The target is a bacterial 5'-methylthioadenosine/adenosylhomocysteine nucleosidase, or part of one: VNIILSAIGADTVIREFKAESIIFTGVAGAVDNKLNIADMVVSKDLVQHDVDLTAFGRPMGLIPGSESIEFKADKNLIDIAYESAVKVLGKDKVKIGRIATGDQFIADKDKVEMIGKVFGASAVEMEGGAVAQVAHLYNIPFVVLRAVSDKADGSAKITYEDFVIIAANNSANIVKEMLKKIK

The starting design is a 72-residue minibinder: MVLVGIFYKRTDGSQEFDPRVLIPPDPERGLDLDLAADTVRNLLAEAIRRGKADPDISAGVLILVRSPDPNQ

This is the structural model for those sequences.
Amino acid sequence: VNIILSAIGADTVIREFKAESIIFTGVAGAVDNKLNIADMVVSKDLVQHDVDLTAFGRPMGLIPGSESIEFKADKNLIDIAYESAVKVLGKDKVKIGRIATGDQFIADKDKVEMIGKVFGASAVEMEGGAVAQVAHLYNIPFVVLRAVSDKADGSAKITYEDFVIIAANNSANIVKEMLKKIK
Amino acid sequence: MVLVGIFYKRTDGSQEFDPRVLIPPDPERGLDLDLAADTVRNLLAEAIRRGKADPDISAGVLILVRSPDPNQ
């Protein structure tokens, strides 16, 4: 899926279904080398790493019309998501961090390193930034949760089938805890 | 009270999004958290599993939260 289709999804839930806040869960590649497979990243904010208007003197990642490079997640939803994730996984498996989004599947270690250095991102994926941008335009609180699906350094070895089961269970249990706390 | 809807993209060649909206909470029992969790689990597992083989498939679940509609 890409940025445009994710933006359409976010617009639909806001306009048609009258969302008052949004939780977006999925998977991401690790950028922070301390992250392990199945760790959970709770979005501090999101950036789009492939927006480049530097030819016009703009900073990397600054979207036209935006006052900042990042789209900040909602502080209250971050706190709820972090507390819920820690309850489900333990503190060692949860990080609050920046998520970088782009219309590229990032598999090259040099590109991963560049995204980490330029943007300070913890994780990279292809959808979260589009959701964040649309939520920002509608002034809708949001938070993004991403289970780490791959690492650059090839650490702990689990099968993809085991990853699917673990990530889906962890994400569902975290959302369940979050829904208890959202009032 | 919280209304939860779950949204993901269809992968059958359709470009439509196929959102689900959970029913408003039962006044006595509240929001069915187990149903919400099971729905997220199943949809996310499907998205992750299929997304490995096909980059056109969504790898995420969009969850909306809203208050119940007092007039509906």
């Amino acid at each position: 899926v890409n940025i445009i289709l994710s933006a359409i999804g976010a617009d639909t839930v806001i306009r048609e279904f009258k969302a008052e806040s949004i939780i977006f869960t999925g998977v991401a590649g690790a950028v922070d080398n301390k992250l392990n497979i199945a760790d959970m990243v709770v979005s501090k904010d999101l950036v789009q790493h492939d927006v480049d208007l530097t030819a016009f003197g703009r900073p990397m990642g600054l979207i036209p019309g935006s006052e900042s490079i990042e789209f900040k997640a909602d502080k209250n939803l971050i706190d709820i998501a972090y507390e819920s994730a820690v309850k489900v996984l333990g503190k060692d498996k949860v990080k609050i961090g920046r998520i970088a989004t782009g219309d590229q599947f990032i598999a090259d270690k040099d590109k991963v390193e560049m995204i980490g250095k330029v943007f300070g991102a913890s994780a990279v994926e292809m959808e979260g930034g589009a959701v964040a941008q649309v939520a920002h335009l509608y002034n809708i609180p949001f938070v993004v949760l991403r289970a780490v699906s791959d690492k650059a350094d090839g650490s702990a070895k689990i099968t993809y089938e085991d990853f699917v089961i673990i990530a889906a269970n962890n994400s569902a249990n975290i959302v369940k805890e979050m829904l208890k706390k959202i009032k | 009270m919280v209304l939860v809807g779950i949204f993901y993209k269809r992968t059958d060649g359709s470009q439509e999004f196929d959102p689900r909206v959970l029913i408003p909470p039962d006044p006595e029992r509240g929001l069915d958290l187990d149903l919400a969790a099971d729905t997220v689990r199943n949809l996310l597992a499907e998205a992750i599993r299929r997304g490995k083989a096909d980059p056109d498939i969504s790898a995420g679940v969009l969850i909306l939260v809203r208050s119940p509609d007092p007039n509906q």

The site combines a strand with neighbouring helices. The binder's third strand pairs with target residues Glu20 to Thr25, while its helix lies along the target surface from Tyr160 to Lys180. All structures and binding changes here are computational predictions, untested by experiment. Mutations are always in the binder, and each mutant is compared with the parent sequence, the best design so far.

## Mutant 1

Binder Phe17, in the second strand, touches target Gly9, and loop residue Ser67 hydrogen-bonds to target Glu20. What do Phe17Leu and Ser67Pro do?

Result: Predicted binding is unchanged, so the parent sequence stays. Leucine touches target Ile8 and Gly9, while proline rests against target Glu20 without hydrogen bonds. Gains and losses may cancel.

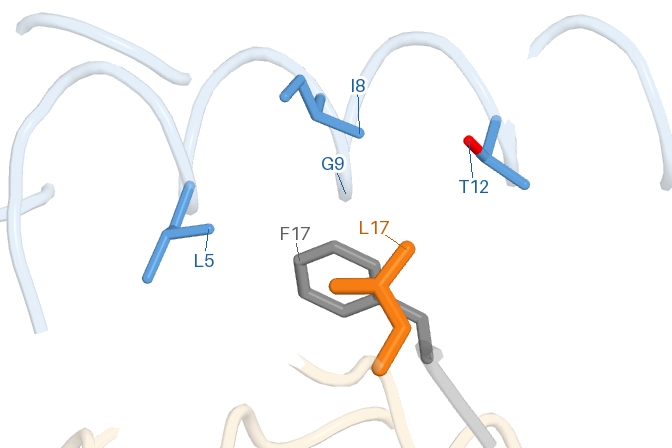
Phe17Leu near target Ile8 and Gly9, with the old side chain gray, the new one orange and target residues blue. Dashes in these pictures mark polar contacts in a single prediction; the text goes by what most predictions agree on, which may be fewer bonds.

## Mutant 2

Binder Phe17 meets target Gly9, helix residue Arg49 meets target Val164, and third-strand Ile57 grazes target Val1. How do Phe17Val, Arg49Tyr and Ile57Phe fare?

Result: The mutant ties in silico and is set aside. Valine keeps the Gly9 contact, tyrosine shifts to target Tyr160, and phenylalanine makes a backbone hydrogen bond with target Val1, for no evident net benefit.

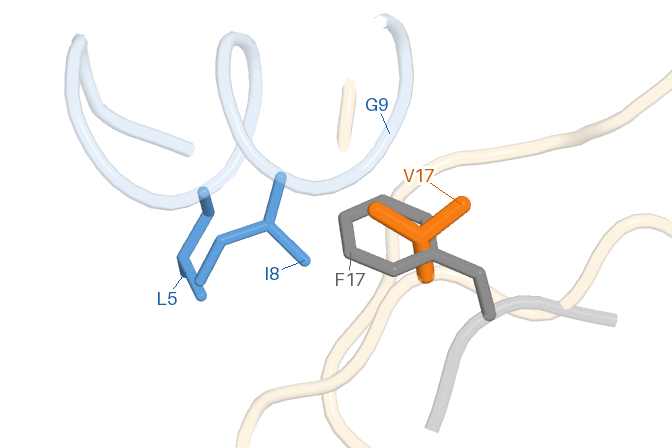
Phe17Val beside target Leu5, Ile8 and Gly9.

## Mutant 3

First-strand Lys9 grazes target Leu5. In the binder helix, Val40 touches target Ala172, while Arg41 lies against target Ala168 and Ala172 and hydrogen-bonds to Asn169 and Asn173. What follows from Lys9Arg, Val40Gln and Arg41Lys?

Result: Predicted affinity decreases, and the mutations are dropped. Both helix positions keep their packing, but lysine lacks arginine's hydrogen bonds. That loss, or a polar glutamine against the target's alanine, may be responsible.

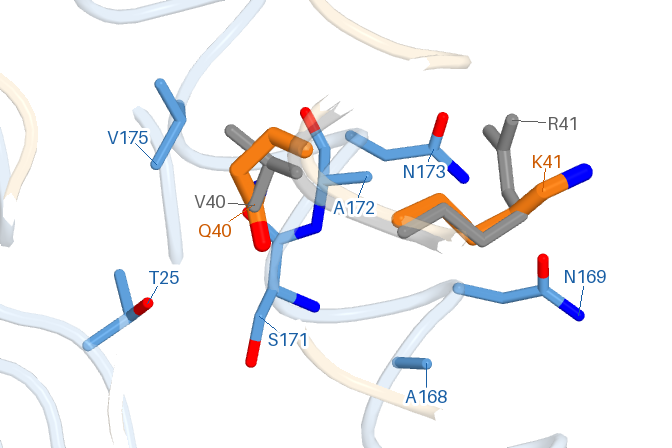
Arg41Lys and Val40Gln facing target Ala168, Asn169, Ala172 and Asn173.

## Mutant 4

First-strand Phe7 touches target Gly9, helix residue Ile48 sits among target Val27, Tyr160, Phe163 and Val164, and third-strand Ile63 meets target Ile23 and Val175. Do Phe7Tyr, Ile48Met and Ile63Leu matter?

Result: Predicted binding holds level, and the parent sequence stands. Tyrosine adds target Leu5 and Ser6, methionine trades target Phe163 for Ala167 and Ala168, and leucine keeps the old contacts. Binder positions 48 and 63 seem to accept different hydrophobic shapes.

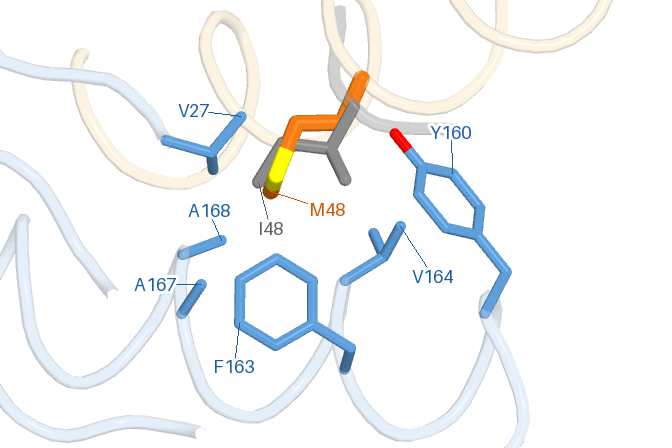
Ile48Met among target Val27, Tyr160, Phe163 and Val164.

## Mutant 5

Binder Ile63 pairs its backbone with target Ile23 and also touches target Val175. What does shortening it through Ile63Val do?

Result: Predicted affinity is unchanged, and the mutant is not kept. Valine preserves the pairing and both contacts, so the extra carbon appears dispensable.

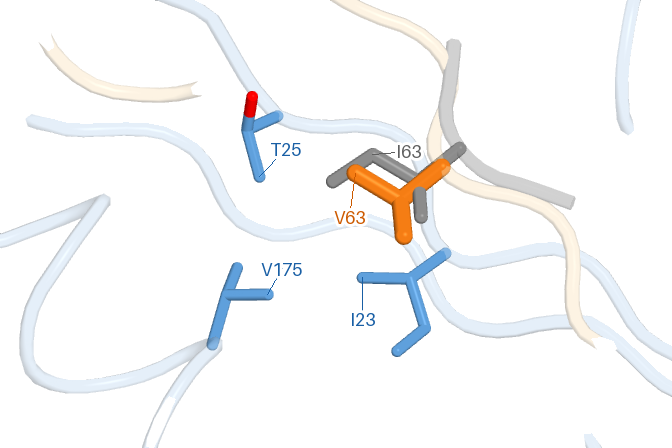
Ile63Val beside target Ile23, Thr25 and Val175.

## Mutant 6

Binder Phe7 touches target Gly9, helix residue Ala37 faces target Ala172 and Lys176, and third-strand Val65 meets target Ile182. How do Phe7Tyr, Ala37Asp and Val65Ile perform?

Result: The mutant underperforms in silico and is discarded. Tyrosine hydrogen-bonds to the backbone of target Leu5, and isoleucine adds target Leu179. Aspartate forms a salt bridge with target Lys176 but leaves Ala172. Placing a charge in this close helix contact may cost more than the bridge repays, though no mutant isolates it.

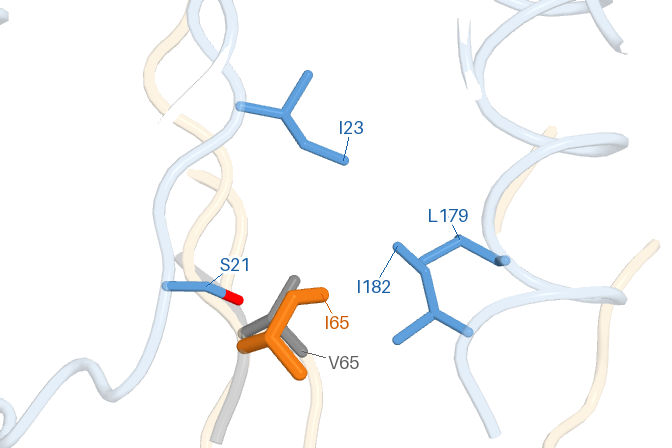
Val65Ile near target Ser21, Ile23, Leu179 and Ile182.

## Mutant 7

Helix residue Ala45 skims target Val164 and Ala168. In the third strand, Ser58 touches target Val1, while Arg66 hydrogen-bonds to the backbone of target Phe17 and lies against Lys18 and Glu20. What comes of Ala45Met, Ser58Met and Arg66Leu?

Result: Predicted binding is unchanged, and none is retained. Binder Met45 covers target Val164, Ile165 and Ala168, and binder Met58 adds target Phe24 and Glu127. Leucine touches target Phe17 and Ala19 but loses the hydrogen bond, perhaps offsetting the added packing.

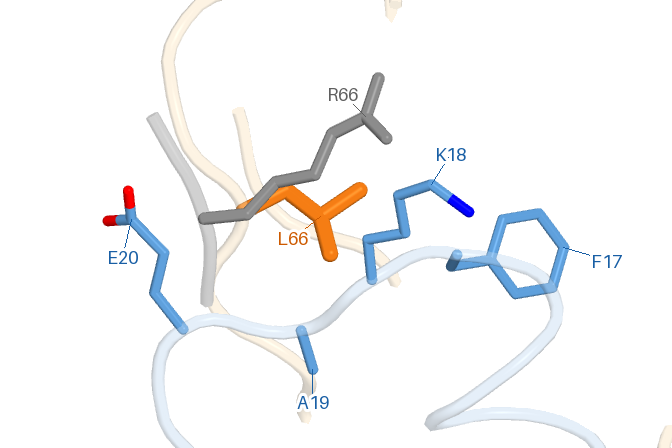
Arg66Leu beside target Phe17, Lys18, Ala19 and Glu20.

## Mutant 8

Binder Arg49 rests against target Val164. What is the effect of Arg49Lys, which keeps the positive charge?

Result: The mutant matches the parent sequence in silico and does not replace it. Lysine makes the same contact, plausibly through its similar hydrocarbon stem.

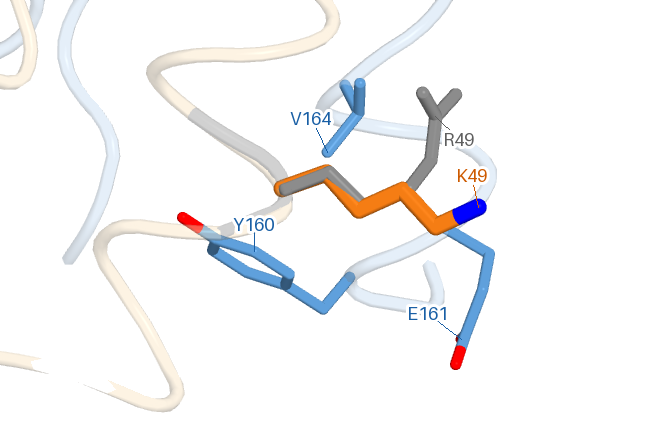
Arg49Lys near target Tyr160, Glu161 and Val164.

## Mutant 9

What if Arg49Glu reverses the charge at that same contact with target Val164?

Result: Predicted affinity again holds steady, leaving the parent sequence in place. Glutamate only brushes target Tyr160 and Val164, suggesting that neither charge nor packing matters much here.

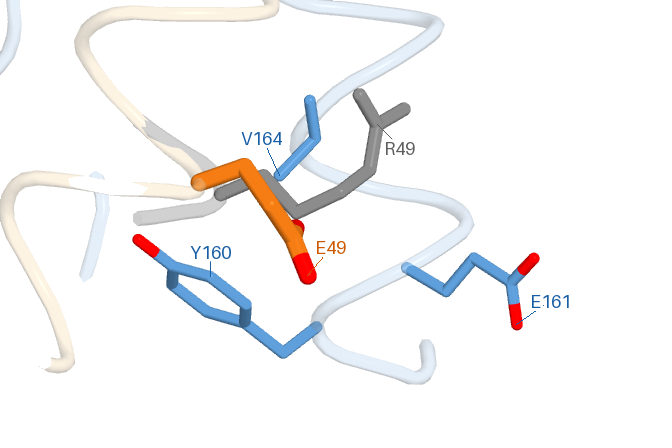
Arg49Glu near target Tyr160, Glu161 and Val164.

## Mutant 10

Pro19, in the binder's second strand, leans on target Phe17. How does Pro19Ala compare?

Result: Predicted binding is unchanged, and proline stays. Alanine scarcely reaches the target's ring, so this contact probably contributes little.

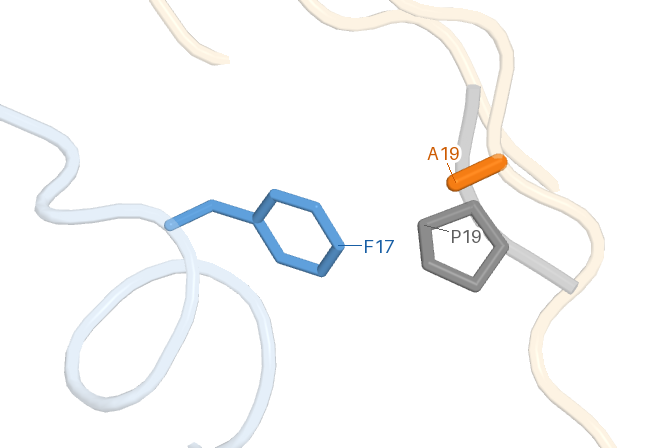
Pro19Ala beside target Phe17.

## Mutant 11

Binder Lys9 has only a glancing contact with target Leu5. What does Lys9Arg do alone?

Result: It is neutral in silico and is not adopted. Arginine finds no lasting partner on the target. The predicted loss in mutant 3 therefore more likely comes from Val40Gln, Arg41Lys or both.

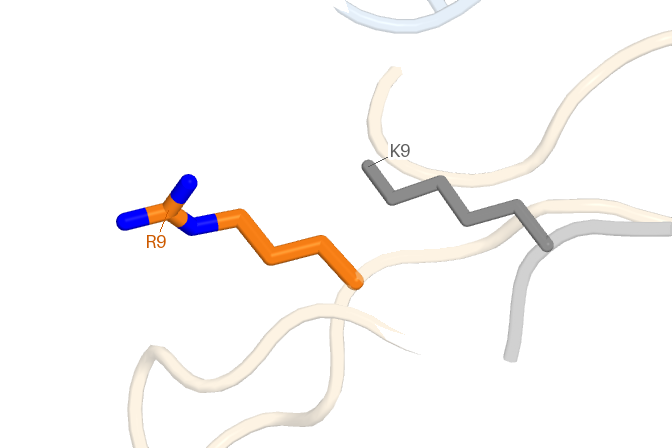
Lys9Arg, with the old binder overlaid on the new pose and no target residue near enough to draw.

## Mutant 12

Loop residue Pro24 has no consistent target contact. In the third strand, Gly60 skims target Phe24, Thr25 and Gly26, and Ile63 meets target Ile23 and Val175. What happens with Pro24Glu, Gly60Ser and Ile63Val?

Result: Predicted binding is improved, and this mutant becomes the parent sequence. The new serine lies against target Phe24, and nearby binder Ser58 gains a hydrogen bond to target Glu127. The new glutamate stays off the interface, and valine keeps only target Ile23. Since Ile63Val alone is neutral, filling the space beside glycine is a plausible explanation, though Gly60Ser is never tested separately.

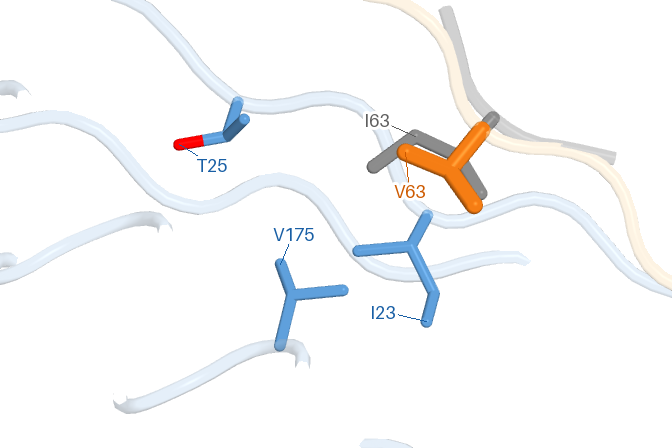
Ile63Val with target Ile23, Thr25 and Val175.

## Mutant 13

Binder Val65 now contacts target Glu20 and Ser21 through backbone pairing alone. What does Val65Ile do by itself?

Result: Predicted affinity is unchanged, so valine remains. Isoleucine keeps the pairing and adds target Ile23, Leu179 and Ile182 without apparent benefit. With Phe7Tyr also tolerated in mutant 4, Ala37Asp becomes the likeliest liability in mutant 6.

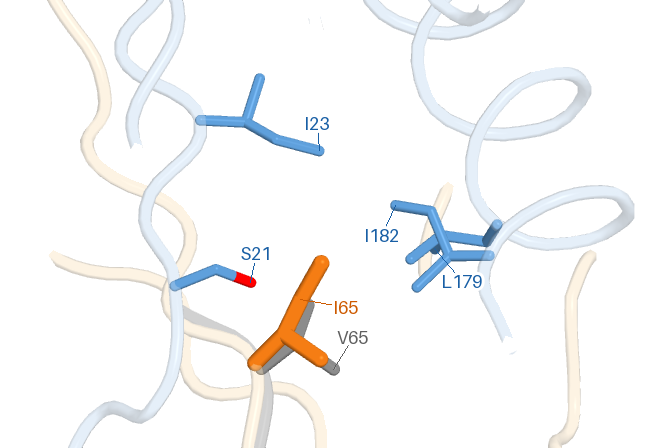
Val65Ile among target Ser21, Ile23, Leu179 and Ile182.

## Mutant 14

Neither Asp18 in the binder's second strand nor Leu35 in its helix consistently touches the target. What is the effect of Asp18Gln and Leu35Arg?

Result: The mutant outperforms the parent sequence in silico, and both mutations are carried forward. Neither new residue engages the target, so direct contacts do not explain the gain. Elsewhere, binder Phe7, Val40 and Leu64 pick up target Ala10, Val175 and Ile14, respectively, which may reflect a shift in how the binder sits.

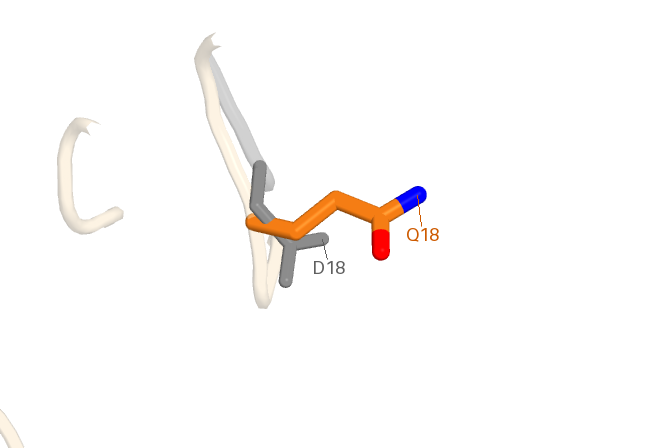
Asp18Gln, with no target residue near enough to draw.

## Mutant 15

First-strand Val2 touches target Leu179, binder Ala37 faces target Ala172 and Lys176, and loop residue Pro55 shares a backbone hydrogen bond with target Val1. How do Val2Asp, Ala37Val and Pro55His fare?

Result: Predicted affinity decreases sharply, and all three are rejected. Aspartate leaves target Leu179, histidine loses the backbone bond, and the new valine keeps alanine's partners. A charge at a hydrophobic contact, crowding between helices and the lost bond could each contribute.

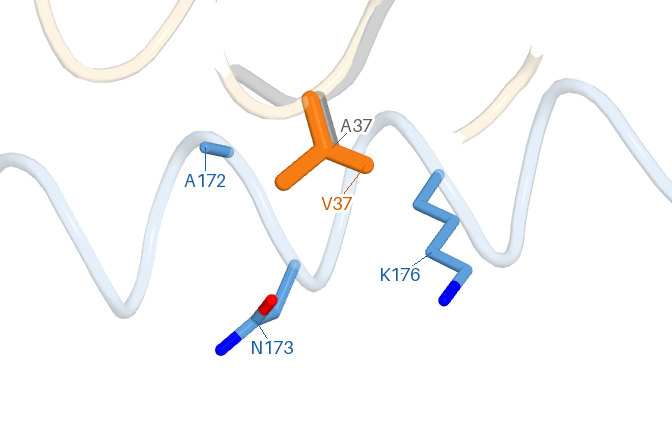
Ala37Val facing target Ala172, Asn173 and Lys176.

## Mutant 16

Binder Val2 touches target Leu179, binder Arg41 hydrogen-bonds to target Asn169 and Asn173, and binder Arg66 to target Phe17 and Lys183. What follows from Val2Met, Arg41Val and Arg66Tyr?

Result: Predicted binding is reduced, and the parent sequence stands. Methionine keeps target Leu179. Valine and tyrosine retain some packing but none of the arginines' hydrogen bonds, a likely cause that cannot be assigned to either position alone.

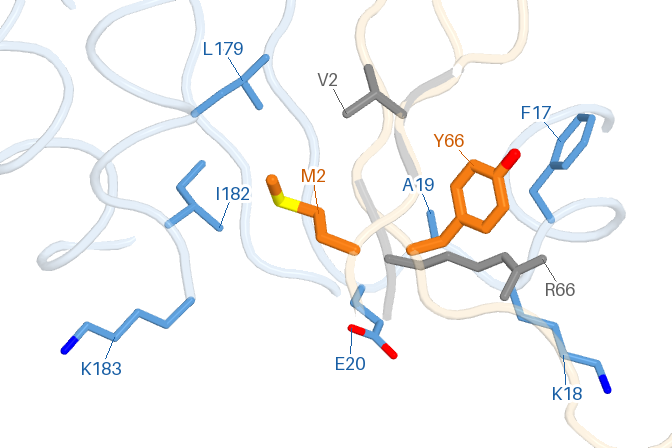
Arg66Tyr and Val2Met with target Phe17, Glu20, Leu179 and Lys183.

## Mutant 17

Lys52, in the binder helix, lies against target Tyr160. What does Lys52His do?

Result: Predicted affinity increases, and the mutation is kept. Histidine touches the same tyrosine, and its ring may suit that aromatic partner better than a flexible, charged chain. Distant changes may also contribute: binder Phe7 reaches target Glu127 and Ala130, and binder Lys9 forms a salt bridge with target Asp103.

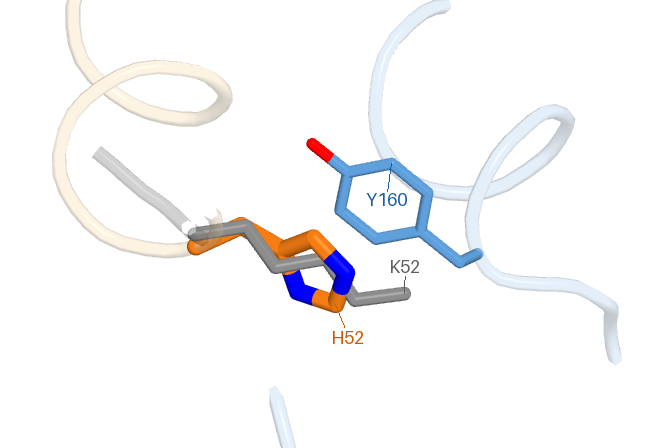
Lys52His beside target Tyr160.

## The final design

The best design carries Asp18Gln, Pro24Glu, Leu35Arg, Lys52His, Gly60Ser and Ile63Val, and far outperforms the starting design in silico: MVLVGIFYKRTDGSQEFQPRVLIEPDPERGLDLDRAADTVRNLLAEAIRRGHADPDISASVLVLVRSPDPNQ

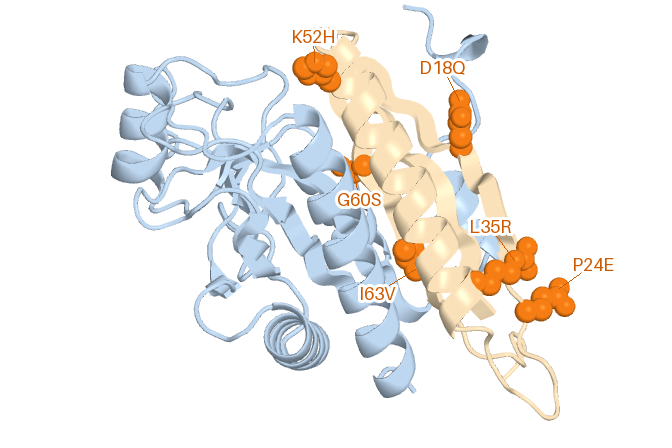
The final complex, with the target pale blue, the binder pale orange and the mutated side chains as orange spheres.

## What this target wants

The predictions favor a binder strand whose positions 61, 63 and 65 pair with the target backbone from Glu20 to Thr25. Valine or isoleucine serves at 63 and 65, and leucines at 62 and 64 cover hydrophobic target residues, including Phe24 and Phe17. In the final model, serines at 58 and 60 hydrogen-bond to target Glu127, while binder Phe7 and Lys9 add aromatic packing and a salt bridge.

On the binder helix, the models favor hydrophobic residues at 33, 40, 44 and 48, a small alanine at 37, and aspartate at 34 opposite target Lys176. Histidine at 52, against target Tyr160, is the only predicted gain traced to a single mutation. Arginines at 41 and 66 supply hydrogen bonds, with stronger evidence for keeping 41, whereas position 49 accepts either charge.

The predictions disfavor combinations that put aspartate at binder position 2 or 37, enlarge 37, make 40 polar, or replace Arg41 or Pro55, although none of these changes is tested alone. Added hydrophobic contact does not by itself ensure better predicted binding, and positions away from the interface can matter too.